# A nanobody on a LytTR-family regulator: reading the substitutions one at a time

The surface covered here is a shallow patch with a greasy middle and a polar rim. Strands and a helix supply leucines and an isoleucine, a second helix brings an acidic residue, and nearby loops offer exposed backbone. The patch belongs to a LytTR family transcriptional regulator from Prevotella sp. P2-180, possibly just one domain of it; LytTR domains typically bind DNA. The binder is a nanobody, and its residues are numbered sequentially along the chain.

Target sequence: MQTNISFSTYNEMYIVDCEKVIYLEADDHYTHVHYLTGAHFMVPFGLSEVMSSVDNVLSNDSFLLRLGRKYVVNLRAVFHVNTVKQVLVLSDNHGNSYSLNLPKATLRQLIDIMSEKTAHRQV

Starting nanobody: QVQLVESGGGLVQPGGRLRLSCAASGFDLEPERMQWYRQSPGTERELVAAIRSYSGKTDYGDSVKGRFTISRDNAKTTVYLEMNSLKPEDTATYYCSAGIVGINYWGRGTQVTVSS

Computed backbone of the complex, before any changes:
């Protein structure tokens, strides 16, 4: 299914494929878009506005999860969660890794959710 | 840790009004959806209303459209269900639900009884 969202200014259009996203990162009134392909773009819309658009196109079974105010993460890209070091490691399809710093409590709940999803699907 | 607590249920006459509240706590990850479900004995839980956390888009079950309104406060800690023009068939246990990437968390429920 196509899960494209788009953003326009008078002279520009940005088209983001949610299926390609590895993570989004807030930067004031801009959002960094990191693709699984290794491509990196900025869109001139804040993360909350981007997530409002994502929210409209993705189902209740979304693979994009907001982690705090700074990140939205593709759960399919999660490689390693370390609550002690407060690091979330994402892996792309090309052997690159991305380390995100997140609070321990956030990472603990992420582990709990991912464990429940894995157990649910194994039945 | 994660806790959803419903309140505001009670006994009301047909045509009456109630406002349900759901207080959410212990969520370090923001739910993408907050929902109200209801269940009468011998039936499956049915969706009453849902609100999407980021867009604010709402959805309603067909039997409650135009009578019920879901909303939440600016702090995003409480979700409400405004219930107007209540009918005996609205009698049920009402449950608050929070959804995070397909995992649902549930409250204990609050009873609504519509009877003359």
């Amino acid at each position: 299914m196509q899960t494209n969202i788009s953003f326009s200014t008078y002279n520009e259009m940005y088209i983001v494929d949610c299926e390609k996203v590895i993570y989004l990162e807030a930067d004031d009134h801009y959002t960094h878009v990191h693709y699984l392909t290794g491509a990196h773009f900025m869109v001139p819309f804040g993360l909350s506005e981007v997530m409002s658009s994502v929210d409209n196109v993705l189902s209740n079974d979304s693979f994009l999860l907001r982690l705090g105010r700074k990140y939205v993460v593709n759960l399919r890209a999660v490689f390693h969660v370390n609550t002690v070091k407060q690091v979330l490691v994402l892996s792309d399809n090309h052997g690159n890794s991305y380390s995100l710093n997140l609070p321990k409590a956030t990472l603990r709940q992420l582990i709990d959710i991912m464990s429940e999803k894995t157990a649910h699907r194994q039945v | 840790q994660v806790q959803l607590v419903e309140s505001g249920g009670g006994l009301v006459q047909p045509g009456g009004r109630l406002r349900l509240s759901c207080a959410a706590s212990g969520f370090d990850l923001e739910p993408e959806r907050m929902q109200w479900y209801r269940q009468s004995p011998g039936t499956e839980r049915e969706l009453v209303a849902a609100i999407r956390s980021y867009s604010g888009k709402t959805d309603y079950g067909d039997s409650v459209k135009g009578r019920f309104t879901i909303s939440r406060d600016n702090a995003k800690t409480t979700v409400y269900l405004e219930m107007n023009s209540l009918k005996p068939e609205d009698t049920a246990t009402y449950y608050c639900s929070a959804g995070i990437v397909g995992i649902n968390y549930w409250g204990r429920g609050t009873q609504v009884t519509v009877s003359s």

On the target, Leu65, Leu67, Leu75, Leu110 and Ile113 form the greasy part. Ala105, Thr106 and Gln109 lie along one helix, Met51, Ser52 and Asp55 along another, and Asn60, Asp61 and Ser62 sit in a loop. In the starting design, CDR1 reaches Gln109 and the leucines, CDR2 reaches Asp55, and CDR3 lies near Leu65, Leu75 and Ile113.

The structures and the verdicts on binding are both computed: they express how good an interface is predicted to be, and no experiment stands behind them.

## L29I

What happens when CDR1 residue Leu29 becomes isoleucine, an isomer with its branch closer to the backbone? The leucine lies against the target's Leu67, Gln109 and Leu110, and its backbone hydrogen-bonds to Gln109.

The variant is superior by the score, so L29I is carried forward. Ile29 keeps all those contacts and adds Leu65 and Ile113. The likely reason is that the changed side-chain shape meets more of the greasy patch.

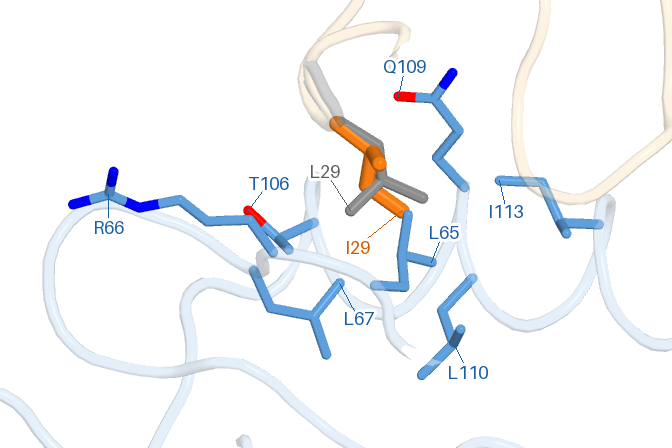
Close-up of L29I, with the old side chain gray, the new one orange, and target residues including Leu65, Leu67, Gln109, Leu110 and Ile113 blue. Each close-up shows one of several predicted models, with close polar atoms joined by dashes; the text goes by what most predictions agree on, which may be fewer bonds.

## D28F

Next door, how does a large aromatic ring compare with a small acid? Asp28 in CDR1 rests on the target's Ala105, and its backbone hydrogen-bonds to Gln109.

Computed binding goes up, and D28F joins L29I in the best design so far. Phe28 covers both Ala105 and Gln109 while keeping the backbone bond, and the backbone of Gly26 now bonds to Gln109 too. A nonpolar ring probably suits Ala105 better than a charged group does.

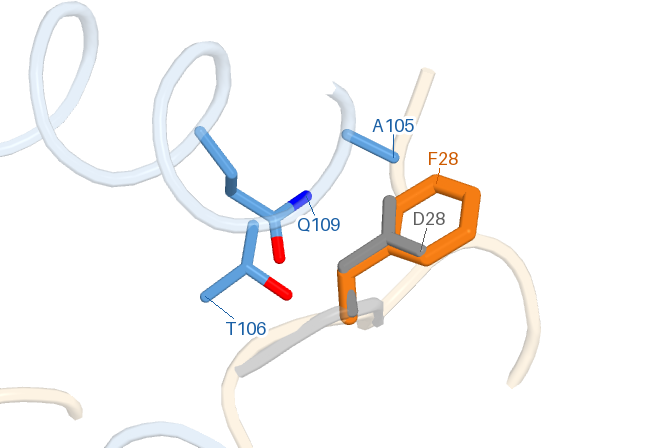
Close-up of D28F beside the target's Ala105, Thr106 and Gln109.

## V101A

How much side chain does CDR3 need at position 101? Val101 packs against the target's Leu65 and Leu75, and its backbone hydrogen-bonds to Lys117. V101A trims it to a single methyl group.

By the score, the variant is level with the best design so far, which stays as it is. Ala101 gives up both leucines but keeps the backbone bond and now touches Lys117. Elsewhere, Ile29 exchanges Ile113 for Thr106, and Glu32 comes to rest on Leu65. These gains may offset the loss of nonpolar contact.

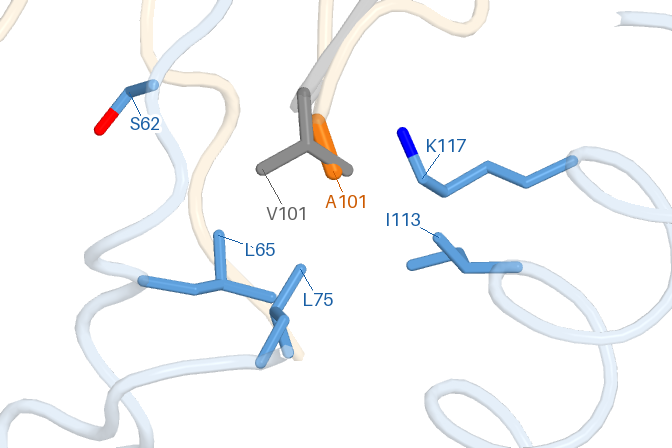
Close-up of V101A near the target's Ser62, Leu65, Leu75, Ile113 and Lys117.

## G102V

Can a side chain be useful where there is none? Gly102 in CDR3 only grazes the target's Asn60 and Asp61, and G102V adds a branched nonpolar group.

Computed binding is essentially unchanged, and the substitution is not kept. Val102 does pack on Asp61, and Arg52 forms a salt bridge with the target's Asp55. In exchange, Arg33 loses its hydrogen bond to Asn60 and Ser55 loses one to Asn56. A nonpolar group probably gains little from a charged neighbor like Asp61.

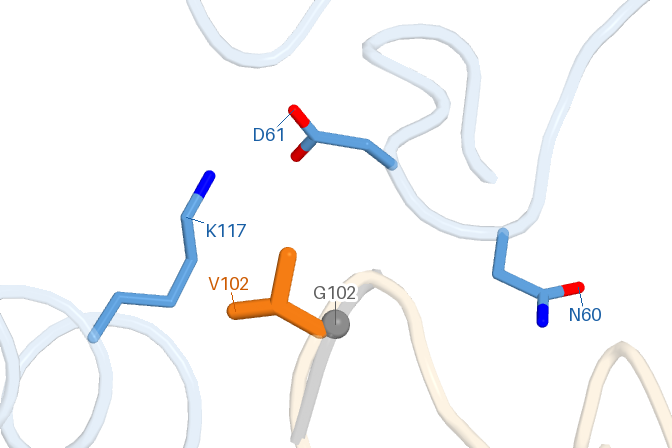
Close-up of G102V near the target's Asn60, Asp61 and Lys117.

## R33S

Does CDR1 need the long, charged side chain of Arg33? It packs on the target's Asn60 and hydrogen-bonds to it. R33S leaves a short hydroxyl.

The score barely separates this variant from the best design so far, which stands. Ser33 merely skims Asn60, as expected from its size. Meanwhile Arg52 swaps a hydrogen bond to the backbone of the target's Asp55 for a salt bridge with that residue, which may make up for the lost contact.

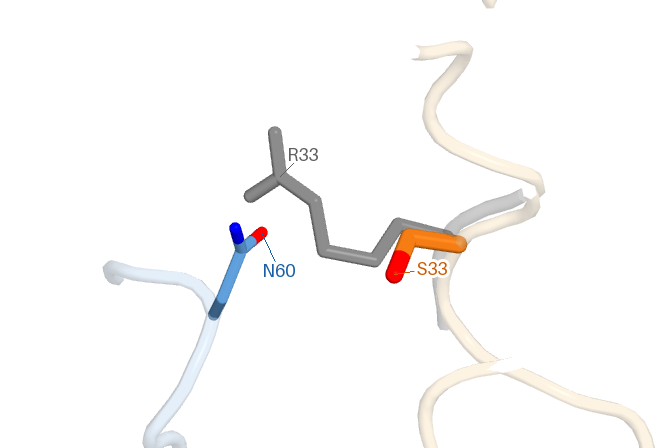
Close-up of R33S beside the target's Asn60.

## I29V

Position 29 again: what if the isoleucine loses one carbon? Ile29 touches the target's Leu65, Leu67, Gln109, Leu110 and Ile113, with its backbone bonded to Gln109.

Neither side pulls ahead by the score, and Ile29 remains. Val29 keeps everything except the contact with Leu110. Valine is also nonpolar and branched near the backbone, so it presumably fills much the same space.

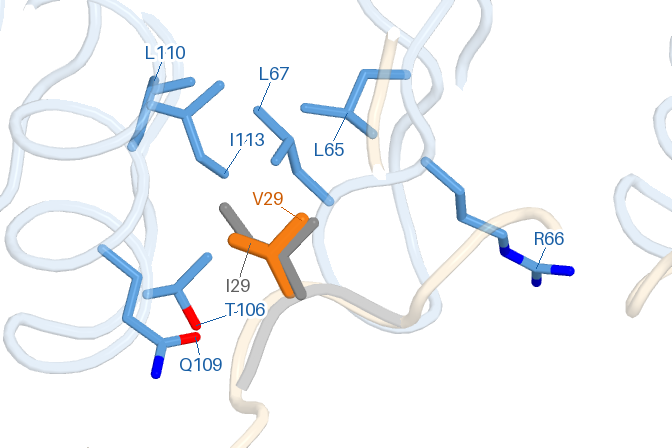
Close-up of I29V among target residues including Leu65, Leu67, Gln109, Leu110 and Ile113.

## G26F, F28Y, S55T and V101D

What do four substitutions do together? Gly26 gives a backbone hydrogen bond to the target's Gln109, and Phe28 covers Ala105 and Gln109. Ser55 bonds to Asp55 and Asn56, and Val101 packs on Leu65 and Leu75. They become phenylalanine, tyrosine, threonine and aspartate.

This variant is far inferior by the score, and none of the four is kept. Asp101 forms a salt bridge with Lys117 but leaves both leucines. Phe26 hardly meets Gln109, and the backbone bond from Ile29 disappears. Tyr28 still reaches Ala105, and Thr55 still bonds to the target's Asp55. A charge placed near leucines is a plausible contributor, but the combination cannot show which substitution does the harm.

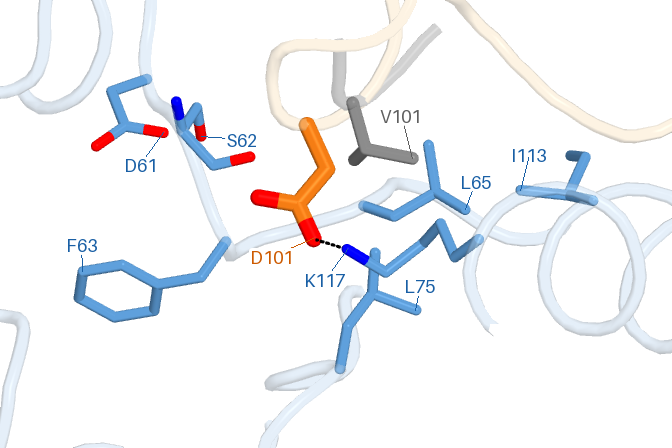
Close-up of V101D near target residues including Asp61, Leu65, Leu75, Ile113 and Lys117.

## E32Q, V101A, G102R and I103V

Here V101A returns in new company; how does the group behave? Glu32 lightly touches the target's Asp55, Leu64 and Leu65, and Gly102 grazes Asn60 and Asp61. Val101 packs on Leu65 and Leu75, while Ile103 packs on Glu116 and Lys117.

The computed verdict is superior, and all four substitutions are carried forward with L29I and D28F. The side chain of Gln32 hydrogen-bonds to the backbone of Ser62 and Leu64 and packs on Leu65. Val103 moves to Ile113, Ala101 and Arg102 make only light contact, and Arg33 now bonds to the backbone of Asn60. A neutral amide in place of an acid may help at position 32, but the credit belongs to the group.

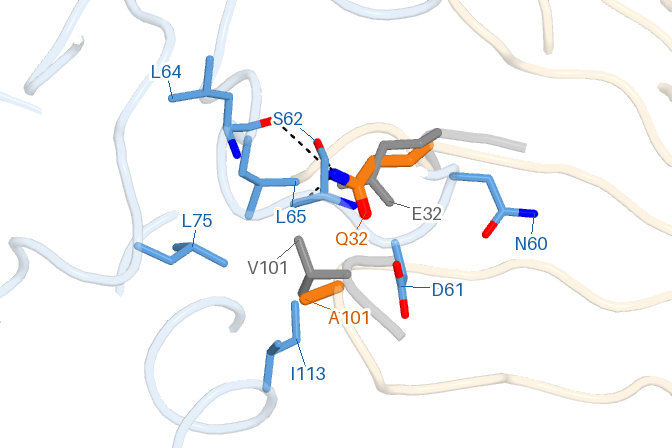
Close-up of V101A and E32Q near target residues including Asn60, Ser62, Leu64, Leu65 and Leu75.

## S55D

How does an acid fare at CDR2 position 55? Ser55 packs on the target's Asp55 and hydrogen-bonds to it through both backbone and side chain.

Computed binding goes down, so the serine stays. The binder's new Asp55 keeps the backbone bond, but its side chain now sits close to the target's Asp55, also an acid. Repulsion between like charges is the likely reason. Contacts from Gln32 to Ser62, Arg33 to Asp61 and Arg52 to Leu58 are lost as well.

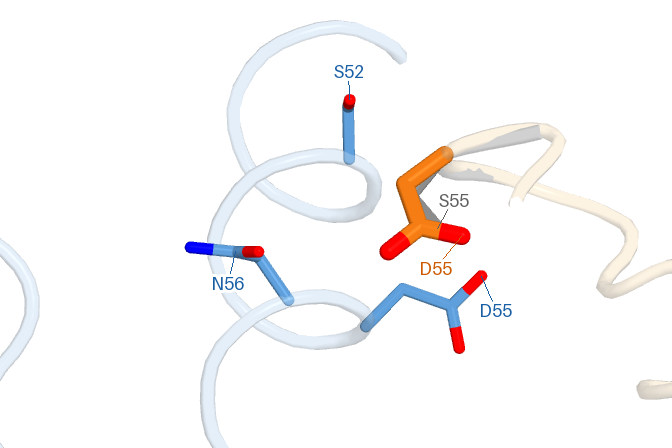
Close-up of S55D near the target's Ser52, Asp55 and Asn56.

## S53D

Is the same change felt two residues earlier? Ser53, also in CDR2, comes only marginally near the target's Asp55.

The score hardly moves, and the best design so far is unchanged. Asp53 stays just as marginal, and the one recorded gain is Tyr54 touching Ser52. With so little contact before or after, the new charge probably has little to act on.

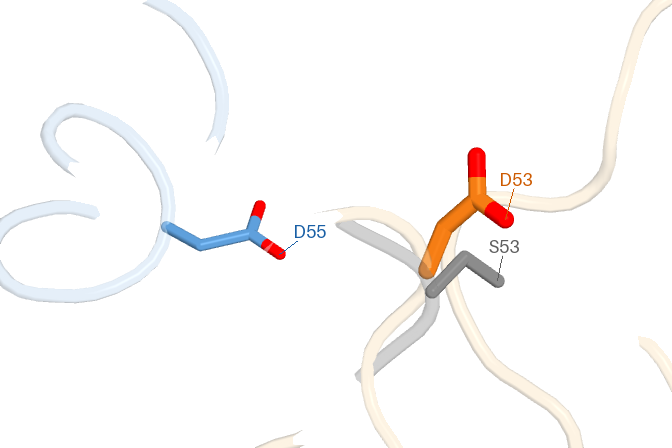
Close-up of S53D near the target's Asp55.

## E30Q

What if a charge is removed where CDR1 makes no steady contact? Glu30 has no lasting partner on the target, and E30Q keeps its approximate size while neutralizing it.

The variant is on a par with the best design so far, which stays. Gln30 finds no steady partner either, which fits a side chain outside the interface.

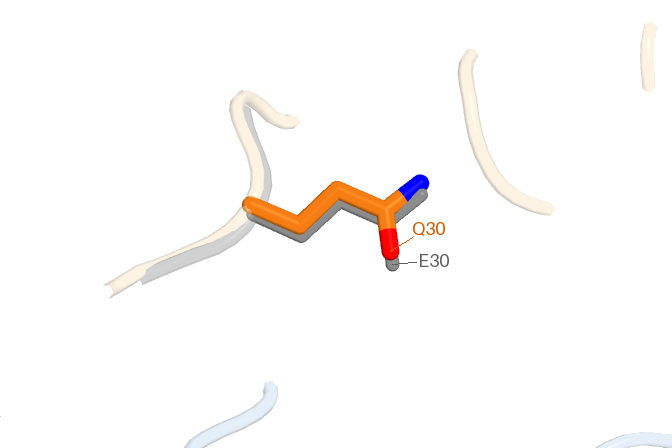
Close-up of E30Q, with no target residue close enough to be drawn.

## F28S, R33S, S55D and A101N

How does the interface respond to four more polar or shorter side chains? Phe28 covers the target's Ala105 and Gln109. Arg33 packs on Asn60 and Asp61 and bonds to the backbone of Asn60. Ser55 bonds to Asp55, and Ala101 lies lightly near Asp61, Leu75 and Ile113.

Computed binding goes down by a large margin, and the group is dropped. Ser33 has no steady contact, the binder's Asp55 turns to Ser52, and Asn101 packs on Leu75. Gln32 loses both its hydrogen bonds. Ser28 keeps its listed contacts, so they do not reveal its share. S55D is already inferior alone, which may account for part of the drop; the rest cannot be divided.

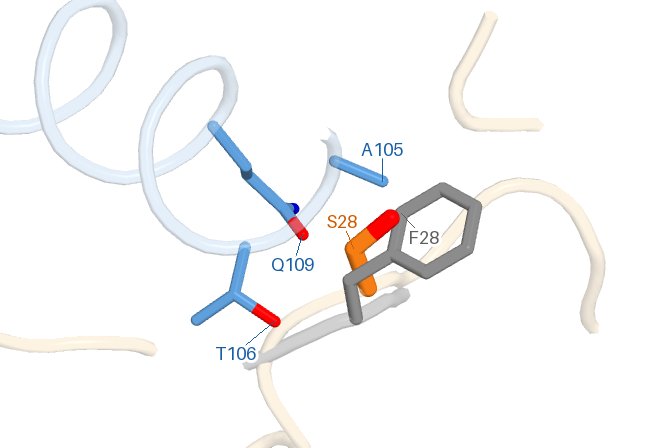
Close-up of F28S beside the target's Ala105, Thr106 and Gln109.

## G26S, I29V, S53E and A101Q

Can four modest changes add up? Gly26 bonds through its backbone to the target's Gln109, and Ile29 sits among Leu65, Leu67, Gln109 and Leu110. Ser53 hardly meets Asp55, and Ala101 has only light contacts.

The variant is inferior by the score and is set aside. Gln101 gains hydrogen bonds to the backbone of Asp61 and Ser62 and packs on Leu75 and Ile113. Yet Ser26 loses its bond, Phe28 leaves Gln109, and Gln32 loses its bond to Leu64. The larger polar side chain at 101 may disturb its neighbors, though no single substitution can be blamed.

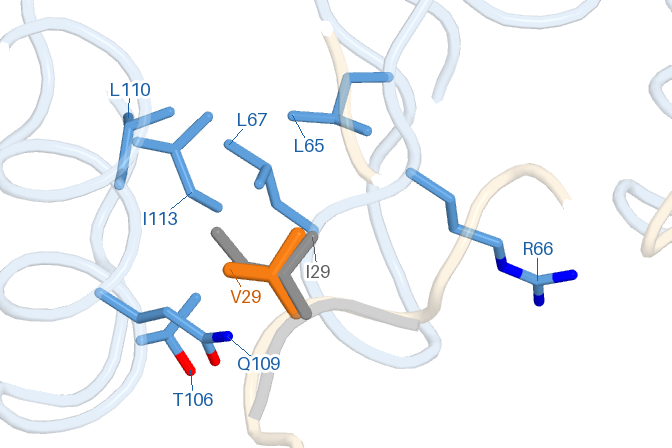
Close-up of I29V among target residues including Leu65, Leu67, Gln109, Leu110 and Ile113.

## Q32F

Could an aromatic ring serve at position 32, close to the target's Leu65? Gln32 packs there, and its side chain hydrogen-bonds to the backbone of Ser62 and Leu64.

By the score this variant is far inferior, and Gln32 stays. The model no longer settles on a placement it can trust, so there are no new contacts to interpret. Phenylalanine's side chain cannot hydrogen-bond, and losing those two bonds is a likely part of the problem.

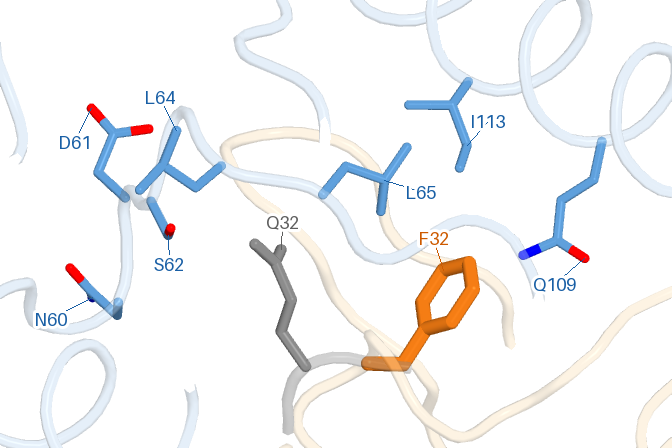
Close-up of Q32F near target residues including Ser62, Leu64, Leu65 and Ile113.

## Y105T

Does the tyrosine near the end of CDR3 contribute? Tyr105 lightly brushes the target's Ile113 and Thr118, and Y105T removes the ring.

Computed binding holds steady, and the tyrosine remains. Thr105 has no steady contact, while Ile29 gains one with Thr106. So slight a contact was probably worth little to begin with.

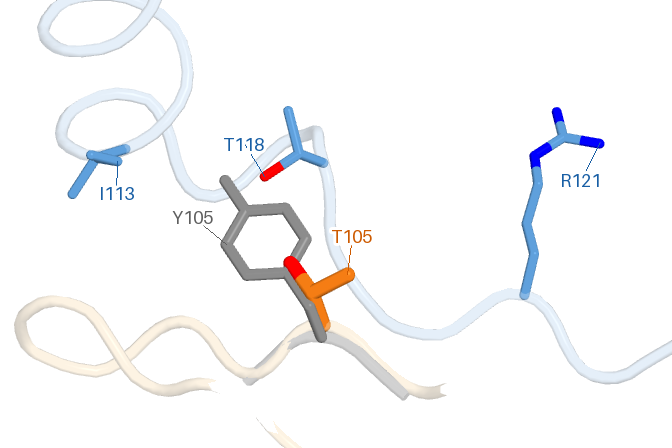
Close-up of Y105T near the target's Ile113, Thr118 and Arg121.

## G26S, Q32E, Q35F and Y54E

What follows when two acids enter along with two other changes? Gly26 bonds to the target's Gln109 through its backbone, and Gln32 bonds to the backbone of Ser62 and Leu64. Gln35 scarcely nears Asn60. Tyr54 packs on Met51, Asp55 and Arg66, with a backbone bond to Asp55.

The result is inferior by the score, and the best design so far holds. Glu54 gains a salt bridge with Arg66 but loses the backbone bond to Asp55. Glu32 bonds to Ser62 only, Phe35 touches nothing steadily, and Arg33 lets go of Asn60 and Asp61. An acid at 54, beside the target's Asp55, is a possible cause, but the four effects stay entangled.

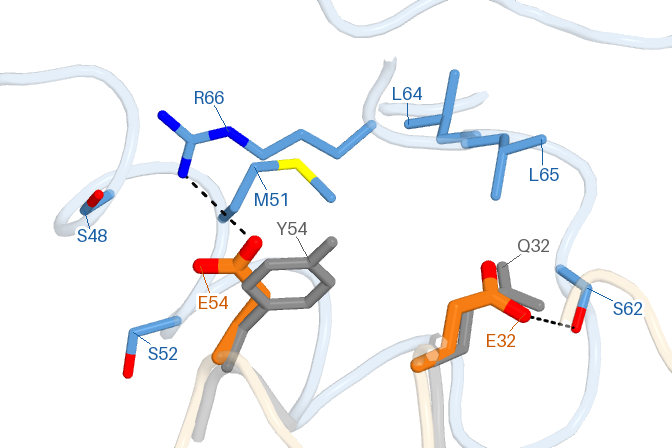
Close-up of Y54E and Q32E near target residues including Met51, Ser62, Leu64, Leu65 and Arg66.

## F28I, Q35G, N104S and Y105N

Can a smaller greasy side chain replace Phe28 while three outlying positions also change? Phe28 covers the target's Ala105 and Gln109. Gln35 and Tyr105 make marginal contact, and Asn104 makes none that lasts.

Computed binding goes down, and all four substitutions are left out. Ile28 keeps Ala105 and its backbone bond, but packs on Thr106 instead of Gln109. The other three new residues have no steady contact. Losing the broad aromatic ring may matter, although the grouping leaves this unproven.

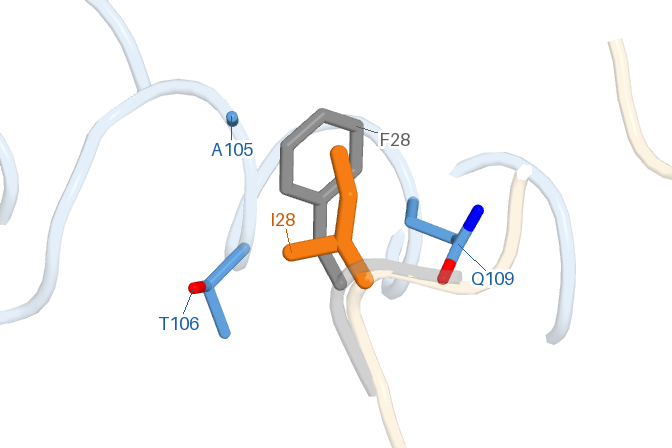
Close-up of F28I beside the target's Ala105, Thr106 and Gln109.

## N104Y

What does a tyrosine do at CDR3 position 104, where Asn104 has no steady contact?

The two designs tie by the score, so Asn104 stays. Tyr104 is far from idle: it packs on the target's His120, and its backbone bonds to Ala119 and Arg121. Val2 and Leu4 reach Val123. Against this, Arg33 leaves Asp61 and Arg52 no longer packs on Asn60. The contacts alone do not explain why the gains fail to register.

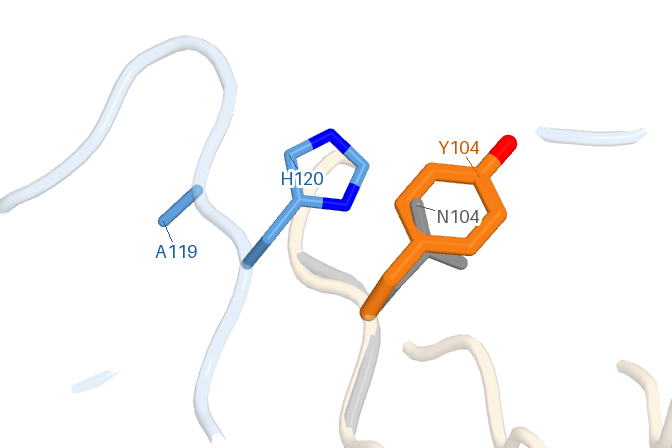
Close-up of N104Y near the target's Ala119 and His120.

## The best design overall

The best design carries L29I, D28F, E32Q, V101A, G102R and I103V, and is far superior to the starting nanobody by the score.

Final nanobody: QVQLVESGGGLVQPGGRLRLSCAASGFFIEPQRMQWYRQSPGTERELVAAIRSYSGKTDYGDSVKGRFTISRDNAKTTVYLEMNSLKPEDTATYYCSAGIARVNYWGRGTQVTVSS

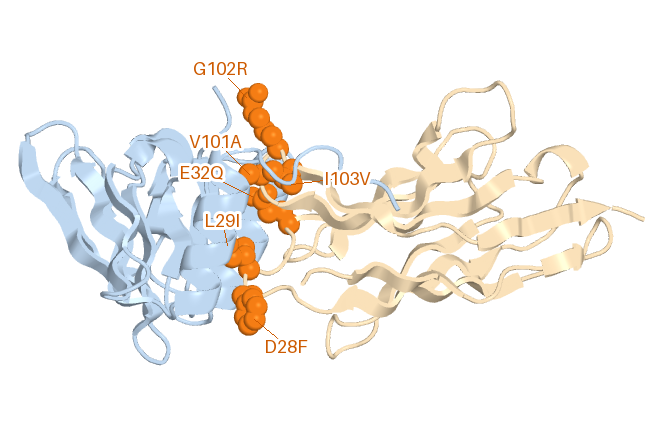
The whole final complex, with the target pale blue, the binder pale orange, and the side chains that differ from the start shown as orange spheres.

## What this target wants from a binder

The predictions favor a CDR1 that is greasy at one end and polar at the other. Position 29 wants a branched nonpolar side chain against the target's Leu65, Leu67 and Gln109; isoleucine is superior to leucine, and valine does about as well as isoleucine. Position 28 favors phenylalanine over aspartate beside Ala105. Tyrosine, serine and isoleucine there appear only in inferior groups, so their own effects remain open.

Position 32 favors a neutral side chain that can hydrogen-bond to the backbone of Ser62 and Leu64. Phenylalanine is clearly disfavored there, while the evidence against glutamate comes only from grouped changes.

In CDR2, the predictions favor keeping a small hydroxyl at position 55, facing the target's Asp55, and avoiding an acid there. Tyr54 makes good contacts, but its replacement is tested only within a group.

In CDR3, position 101 tolerates alanine as well as valine, and the polar or charged choices appear only in inferior groups. Arg102 and Val103 arrive in a superior group, so their separate worth is unknown. Single changes at 30, 53, 104 and 105 leave the score about level, which makes them poor places to expect large gains. The broader lesson is that an added contact helps only if it doesn't cost the interface others that matter more.